# Substitutions in a nanobody against an Enterococcus NTF2 family protein

The target, a nuclear transport factor 2 (NTF2) family protein from an unclassified Enterococcus, or possibly one domain of it: MKKSEETMVLMAYRNHYRWMIEADIEKLEQSLAPTFFLQHMSGLKQEKAVWLAEIASGGMNYLASHEDWVDTKIEGEKAELVGRNKVEAIIHENQGTWRLQLKMSFEKINGQWIILQAIASMY

The starting binder, a 116-residue nanobody: QVQLVESGGGLVQPGGRLRLSCAASGFKLPILEMQWYRQSPGTERELVAAIKMDGGSTDYGDSVKGRFTISRDNAKTTVYLEMNSLKPEDTATYYCSALVPYGPYWGRGTQVTVSS

The site combines the target's strand residues, including H40, L44, M60, I91, N94, W98 and M122, with loop residues such as M41, S42, H92 and E93. The nanobody meets it mainly through its CDR3 loop, with help from CDR1 and the framework. Numbering runs sequentially along each chain and follows no antibody scheme. Every structure and binding outcome here is computed, not measured.

Trial 1. Y105, in the binder's CDR3, rests against the target's N94 and W98 and hydrogen bonds to the N94 backbone. What happens to binding with Y to V at position 105? Result: predicted binding decreases. The variant has no reliable pose, but valine probably lacks the reach to replace either the ring or its hydroxyl.

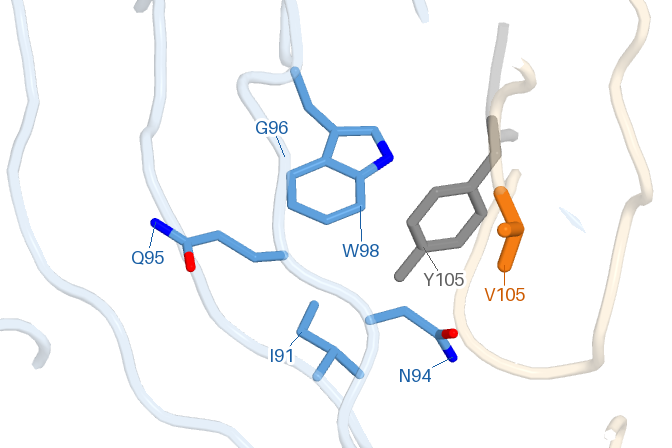
Y to V at position 105 near the target's N94 and W98, with the old side chain gray, the new one orange and target residues blue. Each close-up shows one of several predicted models, with close polar atoms joined by dashes; the discussion ignores those that don't recur across predictions.

Trial 2. The binder's Y105 is still in place beside the target's N94 and W98. Up, down or flat: binding after Y to H at position 105? Result: down, as modelled. The placement is again uncertain. Histidine offers a ring and polar atoms, but may be too short to do tyrosine's job.

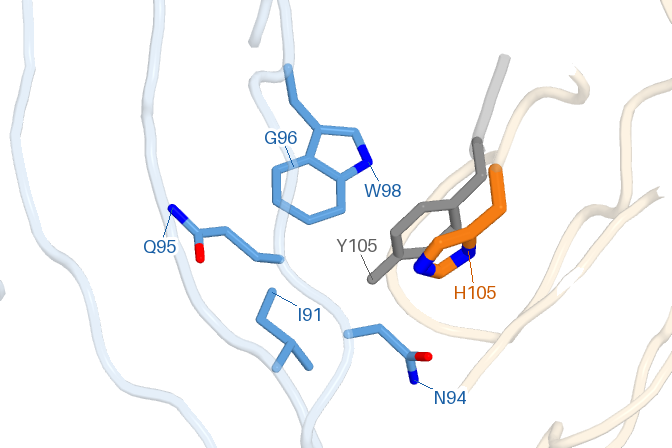
Y to H at position 105, with the target's I91, N94 and W98.

Trial 3. The binder's L99, in CDR3, lies against the target's S42. Does L to N at position 99 make a stronger or weaker binder than the best design so far? Result: weaker, by prediction. No dependable complex emerges. Asparagine is similar in size, so the loss of leucine's nonpolar surface is a plausible cause.

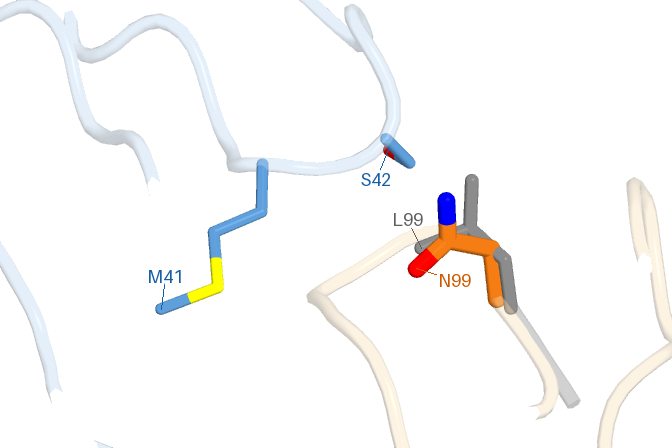
L to N at position 99, with the target's M41 and S42.

Trial 4. The binder's Y102, in CDR3, nestles among the target's H40, L44, M60, I91 and H92. Y to F at position 102: keep or toss? Result: toss; computed binding worsens. The variant cannot be placed with confidence. Only the hydroxyl is gone, which suggests it matters even in this partly greasy patch, although no hydrogen bond from it is identified.

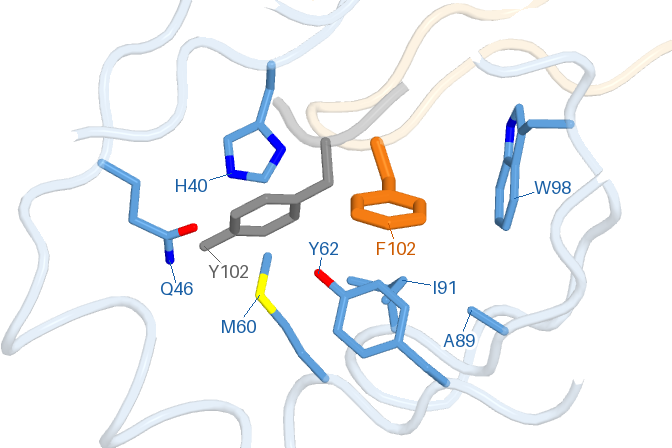
Y to F at position 102, with target residues including H40, Q46, M60 and I91.

Trial 5. In CDR1, the binder's L29 leans on the target's H92. What does L to I at position 29 do to binding? Result: binding is expected to decrease. There is no trustworthy pose to inspect. Isoleucine branches closer to the backbone, which may fit poorly while offering the histidine nothing new.

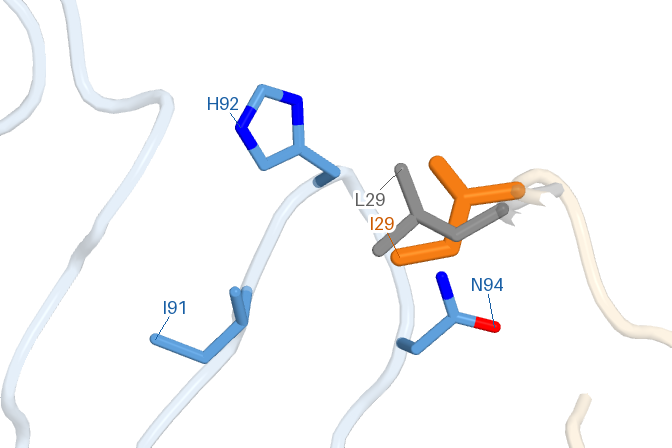
L to I at position 29, with the target's I91, H92 and N94.

Trial 6. The binder's L29 makes only a packing contact with the target's H92. Does binding go up, down or stay flat after L to D at position 29? Result: up, in the prediction, and D29 is carried forward. Aspartate keeps the contact with H92 and adds a hydrogen bond to it. A carboxylate is a natural partner for a histidine NH, which likely explains the gain.

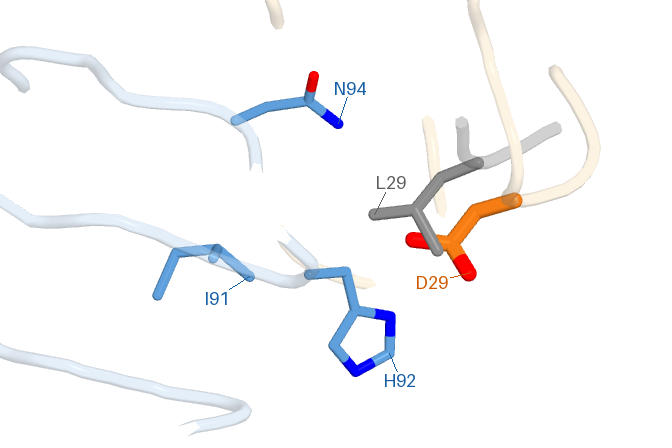
L to D at position 29, with the target's I91, H92 and N94.

Trial 7. The binder's P104, in CDR3, touches the target's M41, W98 and M122, and its backbone hydrogen bonds to W98. Is the variant with P to Y at position 104 stronger or weaker than the best design so far? Result: neither; it is predicted to be about on par, so proline stays. Tyrosine keeps those contacts and adds a hydrogen bond to the backbone of the target's R99, with no apparent net benefit.

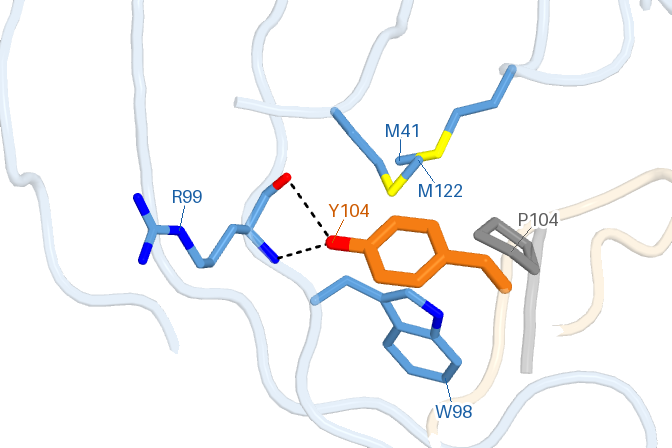
P to Y at position 104, with the target's M41, W98, R99 and M122.

Trial 8. The binder's V100, in CDR3, only grazes the target's S42. Keep or toss V to T at position 100? Result: keep; modelled binding improves, and T100 joins D29. Threonine touches S42 just as lightly, so the contacts do not explain the gain. A polar group on a side chain of the same shape may suit the loop's conformation or its exposure to water.

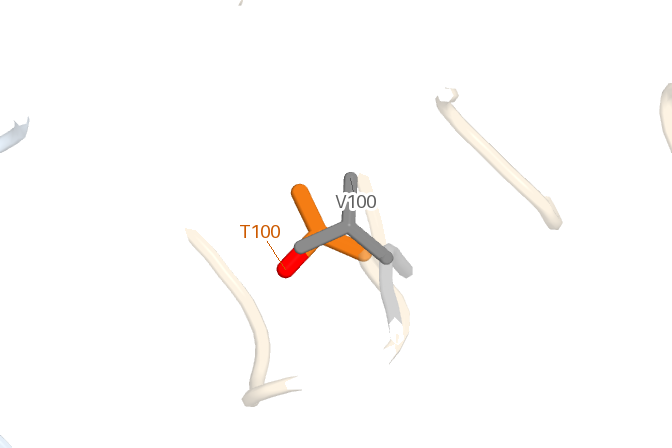
V to T at position 100, with no target residue near enough to be drawn.

Trial 9. With T100 now in the loop, the binder's P104 still sits against the target's M41, W98 and M122. What happens to binding with P to Y at position 104 this time? Result: predicted binding increases, and Y104 is carried forward. The ring lies against M41 and M122, the backbone bond to W98 remains, and the binder's framework Y37 now reaches M122 too. Aromatic rings pair well with methionine. Since only T100 separates this from trial 7, the benefit seems to depend on the rest of the loop.

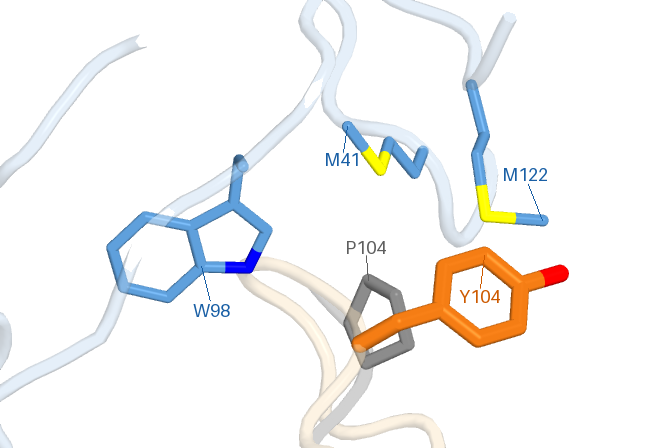
P to Y at position 104, with the target's M41, W98 and M122.

Trial 10. The binder's Y104 covers the target's M41 and M122, with its backbone bonded to W98. Up, down or flat after Y to F at position 104? Result: computed binding goes down. Phenylalanine keeps the backbone bond and the M122 contact but loses M41. The hydroxyl may extend the ring's reach or help orient it.

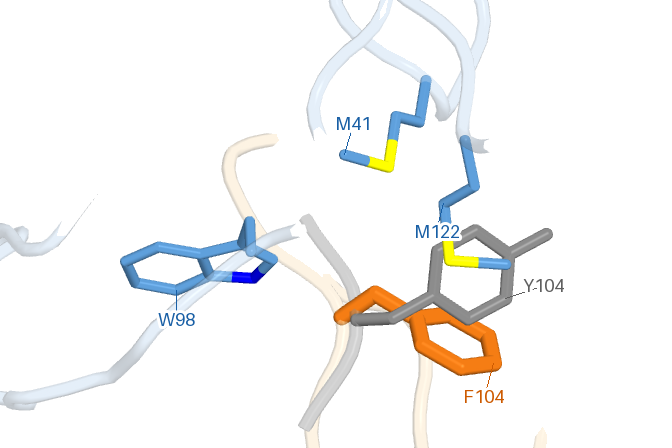
Y to F at position 104, with the target's M41, W98 and M122.

Trial 11. The binder's Y104 again starts out against the target's M41 and M122. Does Y to A at position 104 give a stronger or weaker binder? Result: a much weaker one, as predicted. The backbone bond to the target's W98 survives, but alanine touches neither methionine, and the binder's Y37 also loses M122. Side-chain packing here appears to supply something the backbone bond alone cannot.

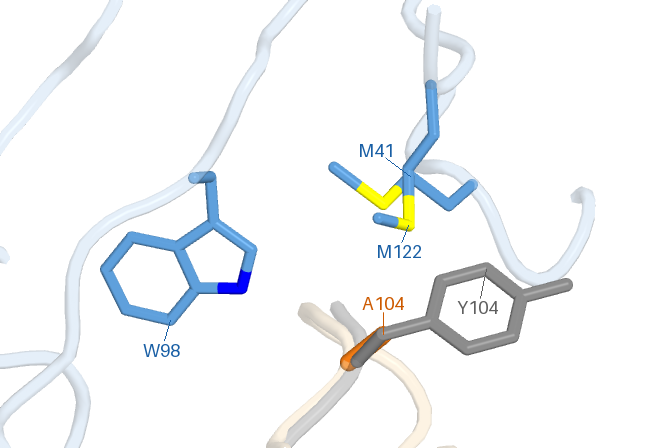
Y to A at position 104, with the target's M41, W98 and M122.

Trial 12. The binder's D29 touches and hydrogen bonds to the target's H92. D to A at position 29: keep or toss? Result: toss; expected binding worsens sharply. Alanine loses H92 altogether and merely brushes the target's N94. That supports the idea that the aspartate and histidine pairing anchors CDR1.

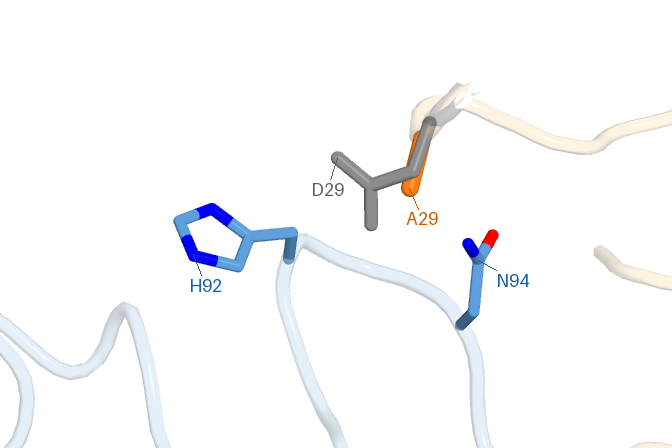
D to A at position 29, with the target's H92 and N94.

Trial 13. The binder's L32, in CDR1, makes only glancing contact with the target's S42. How does binding respond to L to A at position 32? Result: it decreases in the model. Alanine has no consistent contact with the target, and the binder's Y37 comes away from the target's M122. Leucine may be propping up the binding loops, a role its slight direct contact would not reveal.

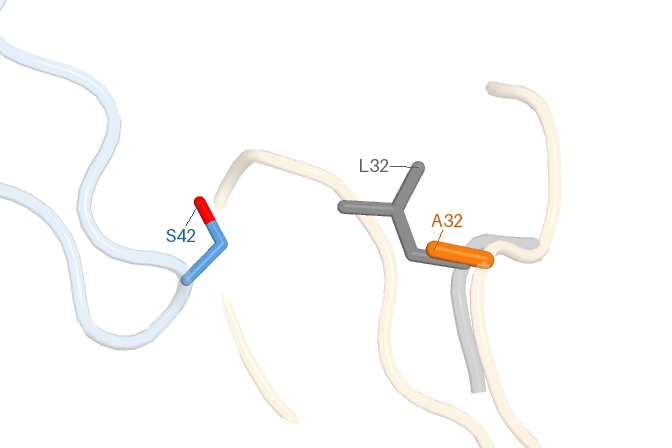
L to A at position 32, with the target's S42.

Trial 14. The binder's Y102 occupies the patch formed by the target's H40, L44, M60, I91 and H92. Up, down or flat: binding after Y to Q at position 102? Result: far down, by prediction. No convincing pose is found. Glutamine has a polar tip but no broad ring, so together with trial 4 this suggests the patch needs both.

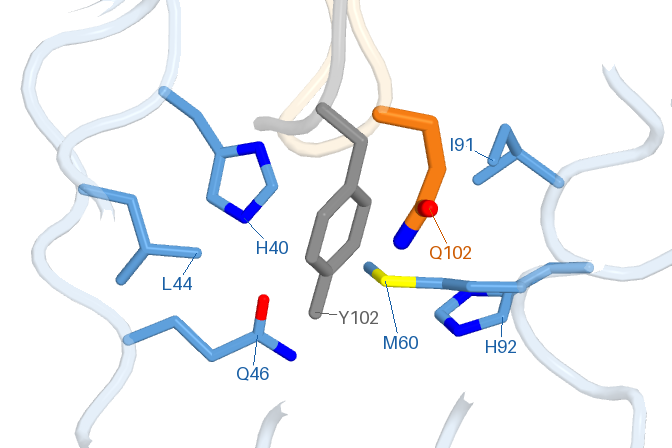
Y to Q at position 102, laid onto the earlier design's pose, with the target's H40, L44, Q46, M60, I91 and H92.

Trial 15. The binder's T100 sits just within reach of the target's S42. Is the variant with T to I at position 100 stronger or weaker than the best design so far? Result: weaker, as computed. Isoleucine also only skims S42, while the binder's V2 backbone and Y105 gain hydrogen bonds to the target's N94. These contacts do not account for the drop, but both valine and isoleucine trail threonine, pointing to a preference for polarity.

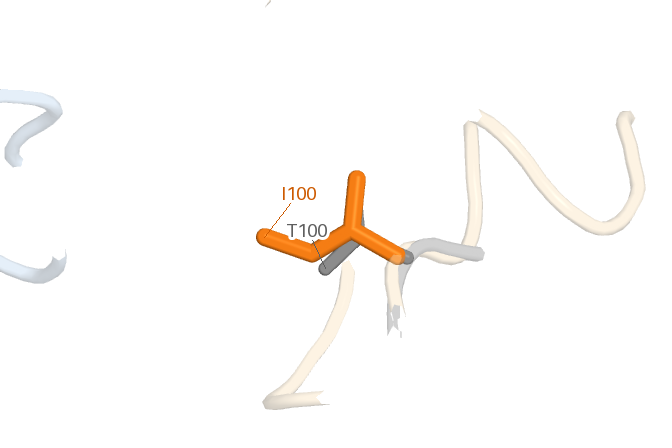
T to I at position 100, with no target residue near enough to be drawn.

Trial 16. The binder's D29 holds the target's H92 through packing and a hydrogen bond. Keep or toss D to N at position 29? Result: toss; predicted binding worsens. Asparagine leaves H92 and bonds to the target's N94 and I91 backbone instead. The binder's K28 and Y105 also gain bonds to N94, but K28 loses its salt bridge to the target's E93. The negative charge probably holds CDR1 in an arrangement worth more than the added hydrogen bonds.

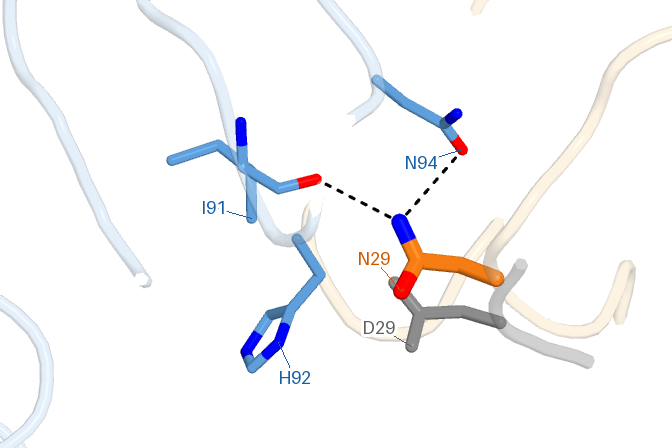
D to N at position 29, with the target's I91, H92 and N94.

Trial 17. In the best design so far, the binder's Y105 rests on the target's N94 and W98, without its original hydrogen bond. What happens to binding with Y to F at position 105? Result: modelled binding decreases sharply. Phenylalanine keeps both contacts, though the binder's Y37 loses the target's M122. The local contacts do not explain so large a drop. With valine and histidine also faring worse, both the full ring and its hydroxyl seem to matter.

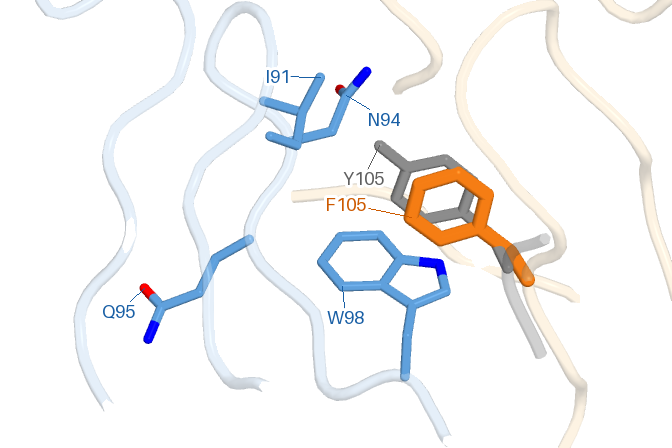
Y to F at position 105, with the target's I91, N94, Q95 and W98.

The best design overall comes from trial 9 and carries L to D at position 29, V to T at position 100 and P to Y at position 104. Its interface is modelled with confidence, and it is predicted to bind far better than the start.

Its sequence: QVQLVESGGGLVQPGGRLRLSCAASGFKDPILEMQWYRQSPGTERELVAAIKMDGGSTDYGDSVKGRFTISRDNAKTTVYLEMNSLKPEDTATYYCSALTPYGYYWGRGTQVTVSS

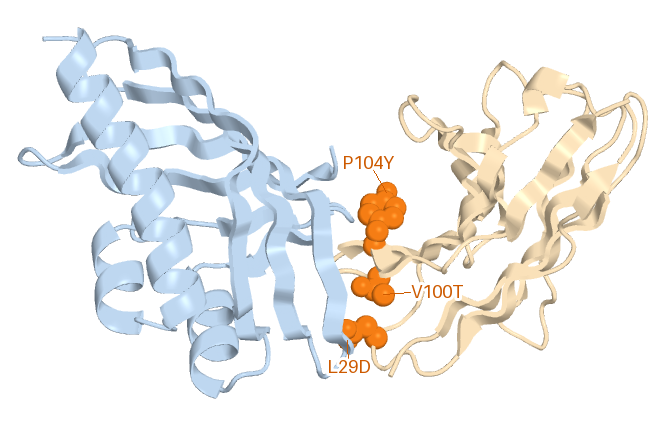
The whole final complex, with the target pale blue, the binder pale orange and the side chains that differ from the start as orange spheres.

So what does this target want? The predictions favor a CDR3 built around tyrosines. The binder's Y102 fills the patch around the target's L44, M60 and I91, Y104 covers M41 and M122, and Y105 lies against N94 and W98. The binder's backbone at positions 101 and 104 bonds to the target's S42 and W98, respectively, while framework Y37 and W106 add packing on M122.

In the binder's CDR1, the predictions favor aspartate at 29 to pair with the target's H92, alongside K28 bridging to the target's E93. They also prefer the nonpolar bulk of leucine at binder positions 32 and 99, and the small, polar threonine at 100, which accompanies the gain from Y104.

They argue against replacing any of those CDR3 tyrosines with something smaller, even phenylalanine, against removing the charge at 29, and against a greasy side chain at 100. Extra hydrogen bonds to the target's N94 are no guarantee of better predicted binding, least of all when they cost the contacts with H92 and E93.